# Side-chain replacements in a minibinder against bacterial DNA topoisomerase I

The target, from bacterial DNA topoisomerase I: MKGDEPIGVHPDTGVPIYVKTGRFGPYVEMTLEAGDWKLETGKKKTRGRPKTAAKRASIPKGTDLSQVTLADAVKYLSLPRELGNHPSTGKAVFSNTGRFGPYVGSDGEFRSIKKSPSNGLRASDPYTITLDEALDLLSAPKKPPKGVEVVKELGKHPRTGKLLVLYKSKQGLFLKKGLRRIYLPDSVSPDSLTPAEAAEYLK

The starting binder, 70 residues in three helices: MSILEIDDAADALMLIEEYQFLLLREIKNGDISAEEAKRRSKEIDKLRDILYEKFKNLDEDQEEYWEENQ

In silico complex, binder last:
Amino acid sequence: MKGDEPIGVHPDTGVPIYVKTGRFGPYVEMTLEAGDWKLETGKKKTRGRPKTAAKRASIPKGTDLSQVTLADAVKYLSLPRELGNHPSTGKAVFSNTGRFGPYVGSDGEFRSIKKSPSNGLRASDPYTITLDEALDLLSAPKKPPKGVEVVKELGKHPRTGKLLVLYKSKQGLFLKKGLRRIYLPDSVSPDSLTPAEAAEYLK
Amino acid sequence: MSILEIDDAADALMLIEEYQFLLLREIKNGDISAEEAKRRSKEIDKLRDILYEKFKNLDEDQEEYWEENQ
């Protein structure tokens, strides 16, 4: 059957790798087994091995799917790549790529891997960047989005205790509720806005 | 409704992929049961679908801005 035949197996794990097409375009996939039976002394504990998770990696747009090799798939599946632990926080540091290009991440902080303008050498890509290079990127101050500034830290939300921050863009003053911007009336003064008032705007 | 900016989209998408990375690490290390790994994988896939649909029409200028300014 088409789509049932793997393009090969991952050389390190022996897990079959498939080429598929989904709503996000073409991708490669391998199914991973959770370690419950792996933690036993060599014996399977349950009948059959349940499918636990899929690791997927996008195939670059414009790629002729008939030309995707096992080596290509293994490369695509090497991301996200664990680089080590952040020495200060103990959290994992990783490299990856996605819709917005290559990046490094740790504990919810992310930085682009940009082409270096220095002495003629390119910055590392996500497949080769080192922990030290990633830590350098993560240590730099994150630039605010163009046109957005932090006006002030208001204090803690009276009910949830979460820190409330007032921002400004060309559209006006706003508070963040998750991924949403809640713009405040033009009559609101940053100097007089209290955490309780801010909490009311966020309801 | 608020207007979602490109940095919010990038952060959201990268956070989902960090959750995926952490799940894959737990699976590799044997630190998670098969049932829990399946549950978390389904939740991550669902959230990814939601965010992709929300952001599928970002234009190339927005993506270039992110690449230049992060």

The site combines exposed aromatic rings with many lysines and arginines. Binder helix 1 runs across strands bearing the target's F94, Y103 and F110. Helix 2 passes the target's F24, A53 and R56, while helix 3 and the loop before it surround the target's R99 and F100.

All structures and binding effects here come from computer prediction, and none from laboratory measurement. Each mutant is built on and compared with the template, the best design up to that point.

## A10->V/E18->D

Binder A10 rests against target F100. E18 lies along the target's F94, D107 and F110 and hydrogen-bonds to the backbone of D107 and G108. For the A10->V/E18->D mutant, predicted affinity declines.

V10 still meets the target's F100, but D18 keeps only F110. Aspartate is one carbon shorter than glutamate and probably cannot reach the backbone, though the valine may also contribute. The starting design remains the template.

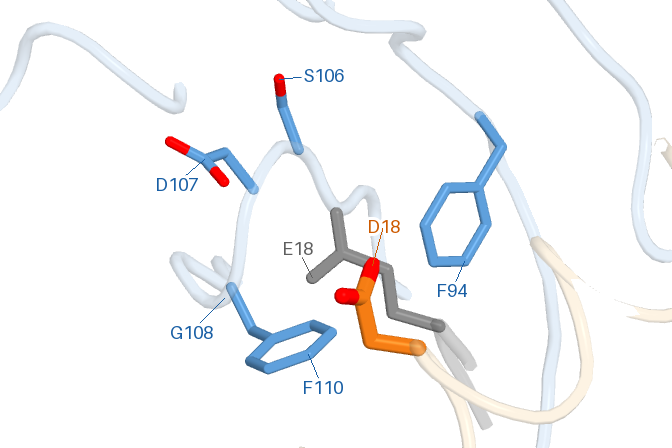
E18->D beside target F94, D107, G108 and F110, with the old side chain gray, the new one orange and target residues blue. Each close-up shows one of several predicted models, with close polar atoms joined by dashes; the discussion ignores those that don't recur across predictions.

## E5->M/A10->Q/Q70->R

Binder E5 forms a salt bridge with target R181, A10 touches target F100, and the terminal Q70 only grazes the region around target S112. What E5->M/A10->Q/Q70->R produces is weaker predicted binding.

Q10 keeps the contact with F100 and R70 gains backbone hydrogen bonds to S112, but M5 has no stable partner. The lost salt bridge may be the cost. Alternatively, position 10 may prefer a small residue, since both mutants that enlarge it lose ground.

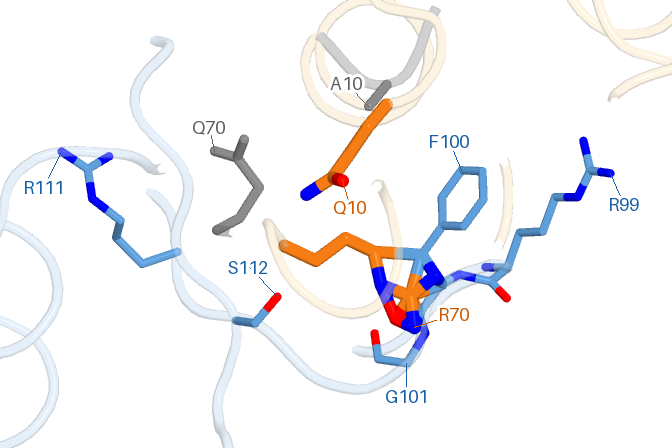
Q70->R and A10->Q near target F100, R111 and S112, with the old binder overlaid on the new pose.

## L58->F/E67->K

Binder L58 sits against target R99 and F100, and E67 also touches F100. In complex with the target, L58->F/E67->K is predicted to be roughly affinity-neutral.

Both new residues keep those contacts, and F58 adds a hydrogen bond to R99 through its backbone. Lysine, like glutamate, has a carbon stem that can lie against a ring, which may explain why the charge reversal is tolerated. The template is unchanged.

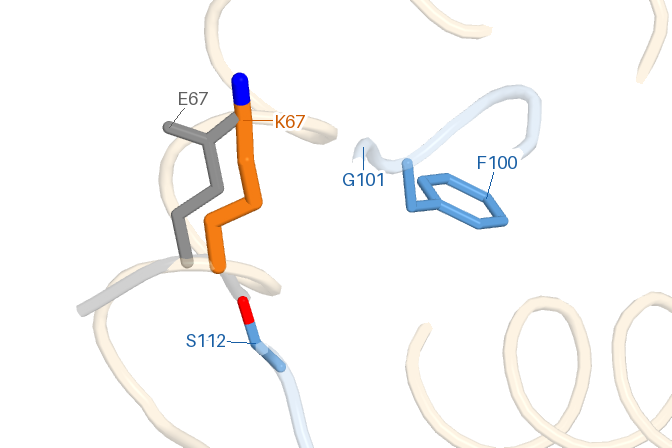
E67->K beside target F100, G101 and S112.

## A9->M/F21->N

Binder A9 has only glancing contact with target F100, whereas F21 nestles among the target's P80, E82, A92 and F94. With A9->M/F21->N under evaluation, the result is a far looser predicted binder than the template.

The mutant cannot be placed reliably on the target. A small polar amide is probably a poor substitute for a ring on this largely nonpolar patch, although the methionine's effect cannot be separated.

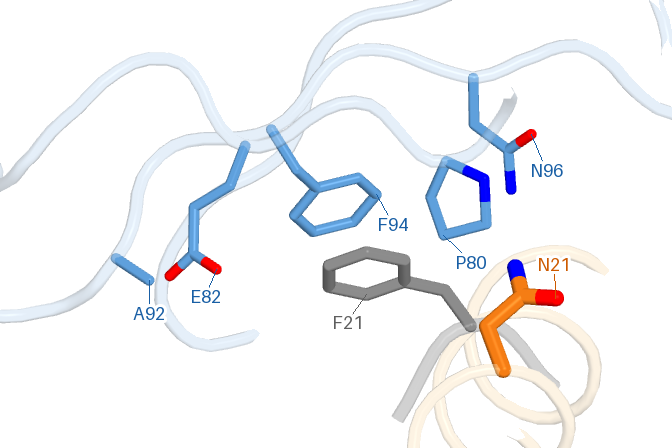
F21->N among target P80, E82, A92 and F94.

## L13->K/I27->Q

Binder L13 leans on target F100, and I27 brushes the target's L32, E33, A34 and A53. With L13->K/I27->Q in place, the binder is predicted to underperform the template by a wide margin.

No dependable bound structure emerges. Both replacements put polar groups where hydrocarbon was, which could disturb the interface or the packing of the binder's own helices.

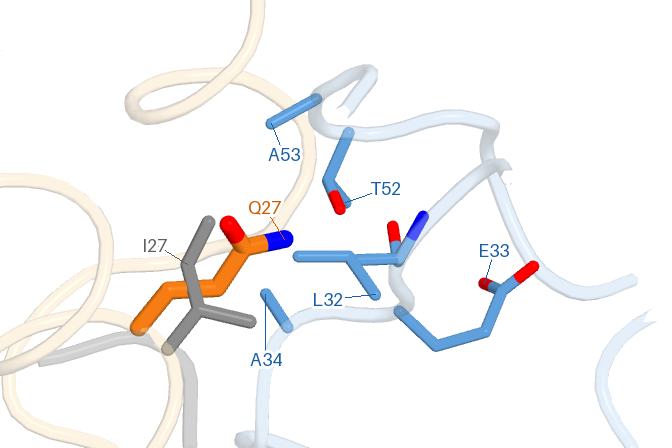
I27->Q near target L32, E33, A34 and A53, with the mutant overlaid on the earlier design's pose.

## I27->V/E53->R/F55->Y

Binder I27 lies at the edge of the target's L32 and A34, E53 has no lasting target contact, and F55 hydrogen-bonds through its backbone to target R99. If the binder takes on I27->V/E53->R/F55->Y, its engagement will likely be severely impaired.

The binding mode is again uncertain, and such modest original contacts do not explain the loss. Reversing a charge or adding a hydroxyl might unsettle the binder's fold, or position 27 may need the full isoleucine.

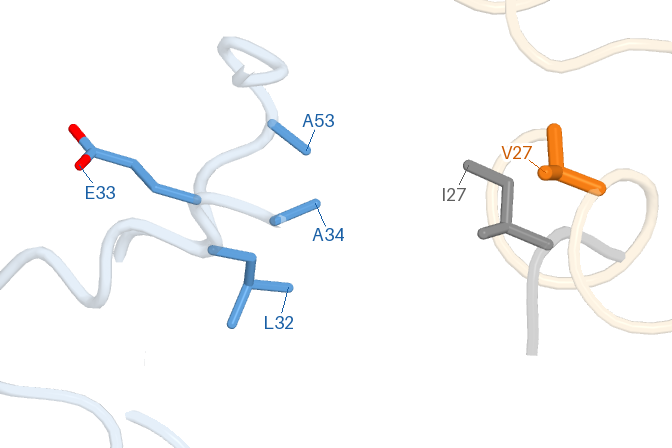
I27->V near target L32, E33, A34 and A53.

## E17->N/Q20->N/E67->R

Binder E17 lightly touches target N96 and Y103, Q20 grazes target A54, and E67 lies against target F100. For the E17->N/Q20->N/E67->R mutant, computed affinity falls sharply.

N17 only skims Y103, and N20 has no steady partner. R67 keeps F100 but comes close to the target's K61, a like charge. Repulsion is possible, yet lysine was tolerated at position 67, so the helix 1 replacements are also suspect: asparagine is a poor helix former.

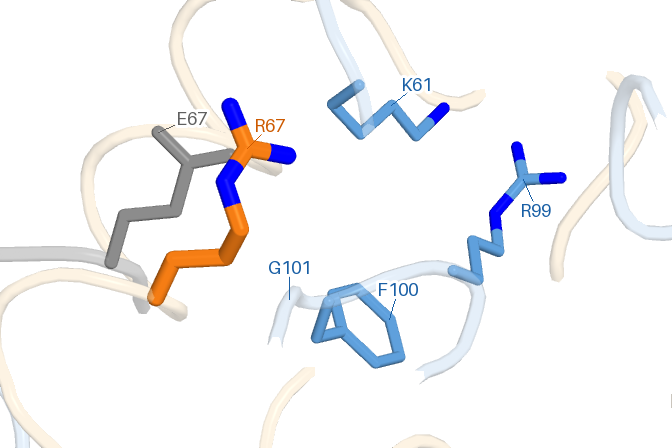
E67->R near target K61, R99 and F100, with the old binder overlaid on the new pose.

## F21->S/L24->H/K38->Y

Binder F21 covers the patch around target F94, L24 touches target L32 and K55, and K38 meets target T52, including a bond between backbones. What F21->S/L24->H/K38->Y produces is much weaker predicted binding.

The model finds no convincing placement. Serine, like asparagine before it, would leave the nonpolar patch uncovered. That is a plausible common cause, though the other replacements may add to it.

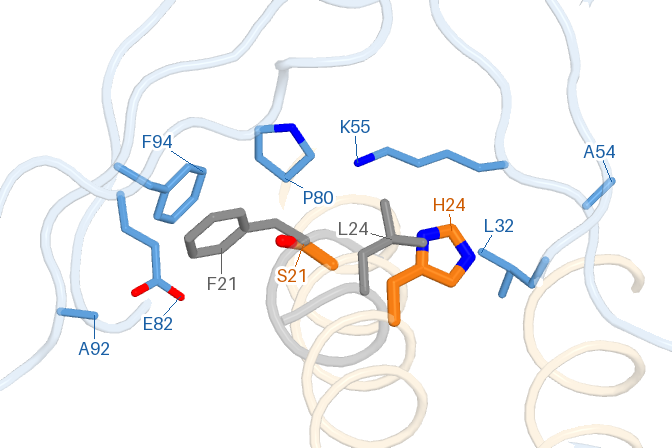
F21->S and L24->H near target L32, K55, P80, A92 and F94.

## L24->E/Q62->A

Binder L24 lies against the target's L32 and K55, while Q62, in helix 3, makes no consistent target contact. For the complex, L24->E/Q62->A is predicted to be an affinity-enhancing change.

E24 keeps both contacts and adds a salt bridge to K55. Glutamate seems to suit this mixed spot, offering a carbon stem to the leucine and a charge to the lysine. A62 now touches target F100, and helix 3 rearranges its contacts, losing the salt bridge from binder E63 to target R99. Either replacement could supply the gain. This mutant becomes the template.

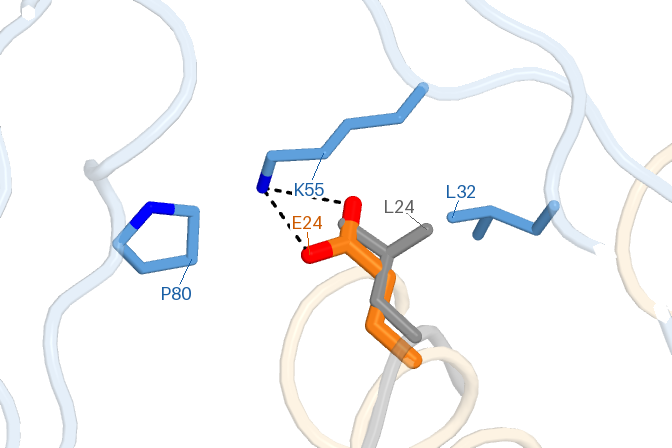
L24->E beside target L32, K55 and P80.

## I3->P/L4->E/L15->K

In the new template, I3 touches target P145 and K146, L4 touches target R181, and L15 rests on target F110. When I3->P/L4->E/L15->K is evaluated, the result is a tighter predicted binder than the template.

P3 only grazes P145, E4 has no regular partner, and K15 maintains the contact with F110. The salt bridge from binder D11 to target K142 also disappears, so the contacts do not explain the gain. Proline and glutamate both suit the start of a helix, which may help the binder itself. These replacements join L24->E/Q62->A in the template.

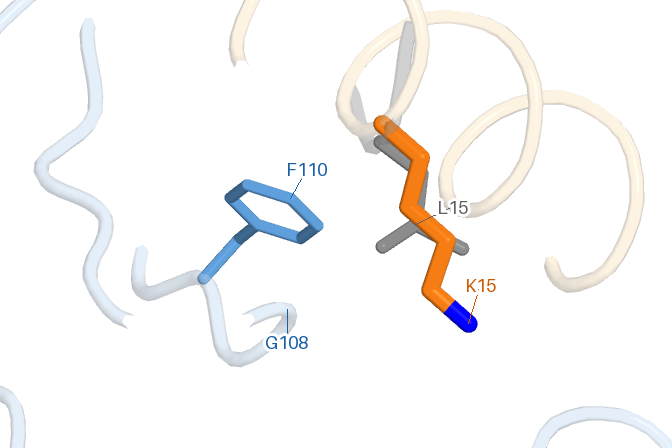
L15->K beside target G108 and F110.

## W66->Y/E68->W/Q70->W

Binder W66 spans target F100 and S112, and E68 just reaches target K143. Q70 touches target R111 and S112 and hydrogen-bonds to the S112 backbone. With W66->Y/E68->W/Q70->W in place, the binder is expected to underperform the template.

Y66 keeps F100 but loses S112. W68 makes only faint contacts, while W70 lies against the target's F110, S112 and K142. Added aromatic surface is apparently not enough, and the smaller ring at position 66 may bridge the site less well.

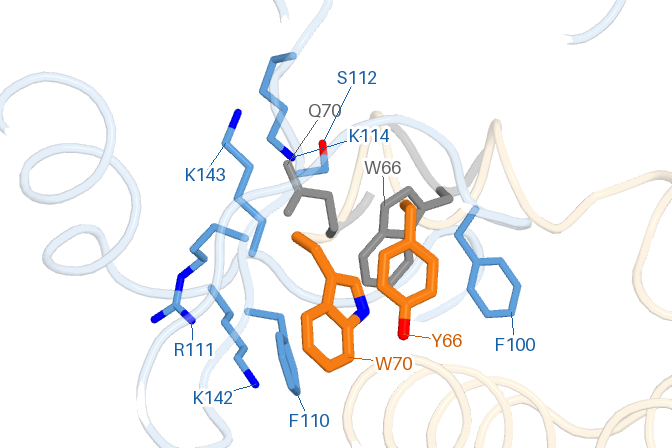
Q70->W and W66->Y near target F100, F110, S112 and K142.

## K38->R/Y52->F

Binder K38 now touches target K51, and Y52 sits against target F24. If the binder takes on K38->R/Y52->F, its engagement will likely be preserved at about the same level.

R38 meets target T52 and bonds to it backbone to backbone, and F52 touches target R23 as well as F24. The charge at 38 and the ring at 52 both survive, suggesting that the tyrosine hydroxyl matters little. Neither replacement is carried forward.

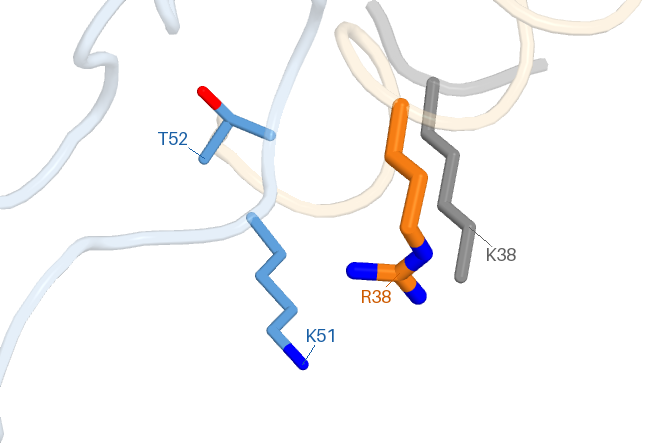
K38->R beside target K51 and T52.

## E17->A/F21->M

Binder E17 skims target N96 and Y103, and F21 contacts target P80, E82, A92 and F94. For the E17->A/F21->M mutant, predicted affinity drops steeply.

A17 makes the same faint contacts, while M21 keeps P80 and F94 but loses E82 and A92. A flexible chain, even a nonpolar one, seems unable to cover the patch as a flat ring does. Losing the glutamate may matter too.

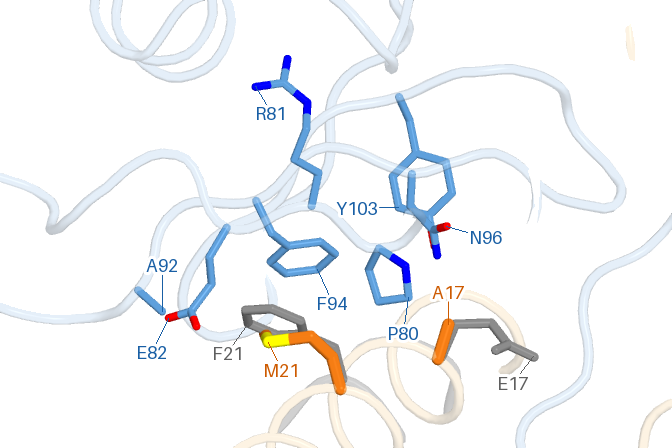
F21->M and E17->A near target P80, E82, A92, F94, N96 and Y103.

## D8->H/A62->V

In this template, D8 is in slight contact with target L179, and A62 with target F100. What D8->H/A62->V produces is weaker predicted binding.

H8 settles against L179, and V62 against the target's R99 and F100. Binder D59 gains a salt bridge to R99, but L58 loses its backbone hydrogen bond to that residue and M14 loses F100. Valine may crowd this target loop, so that new contacts displace existing ones.

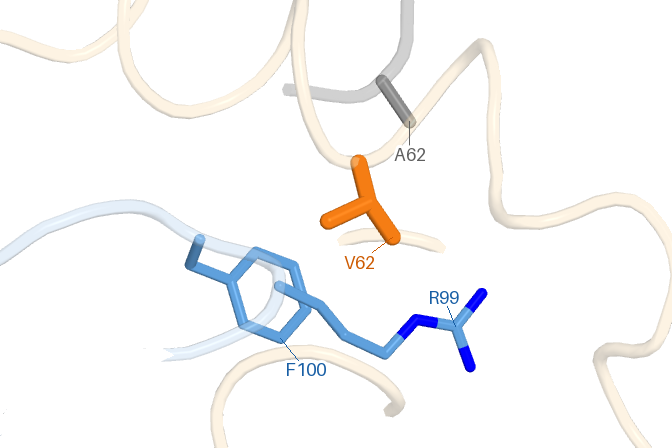
A62->V beside target R99 and F100, with the old binder overlaid on the new pose.

## E17->R/S41->N

Binder E17 sits at the margin of target N96 and Y103, and S41 lies against target A53. In complex with the target, E17->R/S41->N is predicted to be a strongly affinity-reducing change.

No trustworthy bound arrangement is found. Every mutant that removes E17 fares much worse, so its negative charge may matter near this basic surface despite its slight contacts. Asparagine could also be too bulky at position 41.

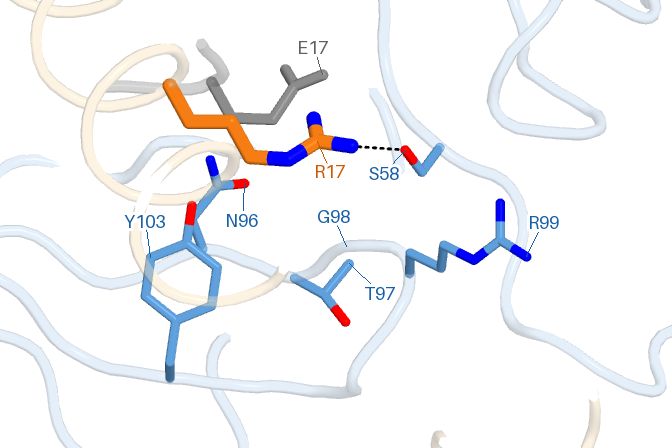
E17->R near target N96, R99 and Y103.

## A62->L/W66->Y

Binder A62 lightly touches target F100, and W66 lies against both F100 and S112 of the target. Evaluating A62->L/W66->Y gives a much looser predicted binder than the template.

The binder shifts on the target. L62 presses against F100, while Y66 hardly reaches it. Binder L58 again loses its hydrogen bond to target R99, and Q70 no longer rests against target S112. A larger residue at 62 plausibly pushes helix 3 out of position, and tyrosine at 66 may compound the problem.

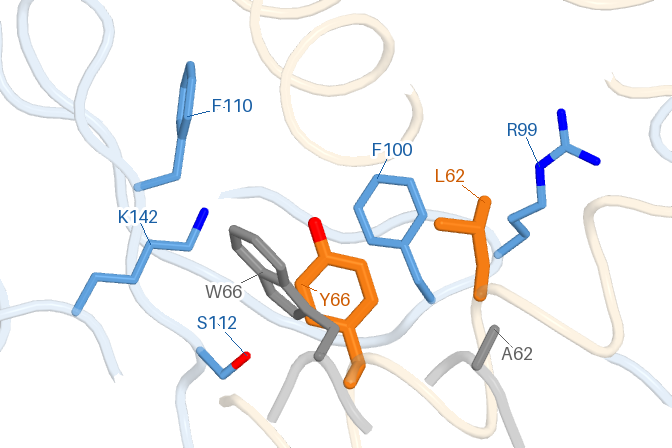
W66->Y and A62->L near target R99, F100, F110 and S112.

## The final design

The best design carries I3->P/L4->E/L15->K/L24->E/Q62->A. It is predicted to bind better than the starting design, and its interface is modelled with confidence.

Its sequence: MSPEEIDDAADALMKIEEYQFLLEREIKNGDISAEEAKRRSKEIDKLRDILYEKFKNLDEDAEEYWEENQ

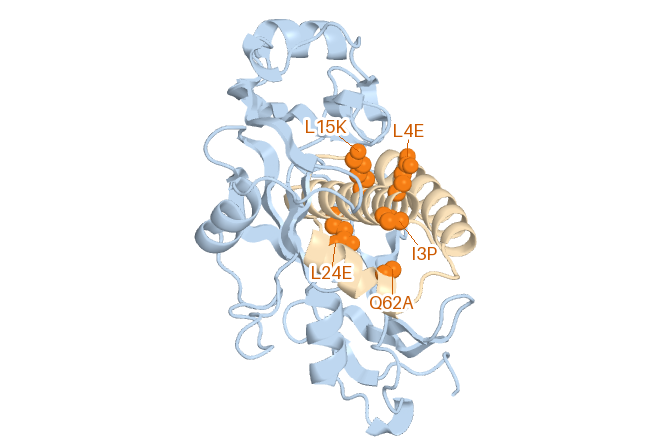
The whole final complex, with the target pale blue, the binder pale orange and side chains that differ from the start as orange spheres.

## What the target asks of a binder

Because every mutant combines replacements, single-position preferences remain inferences. On helix 1, the predictions favor phenylalanine at 21 over the target's P80, A92 and F94, and glutamate at 18, long enough to reach the backbone of target D107 and G108. They also favor keeping E17 and I27. Binder M14 and the stem of K15 cover target F110.

Around target F100, the predictions favor alanine at binder positions 10 and 62, tryptophan at 66, and leucine or phenylalanine at 58. Tyrosine and phenylalanine both appear acceptable at 52, against target F24. Complementary charges complete the modelled interface: binder E24, R25, D45 and E67 pair with target K55, E82, R56 and R122, respectively.

The predictions argue against removing the ring at 21, shortening 18, losing the acid at 17, enlarging 10 or 62, and shrinking 66. Extra contacts from bulkier side chains do not by themselves improve predicted binding.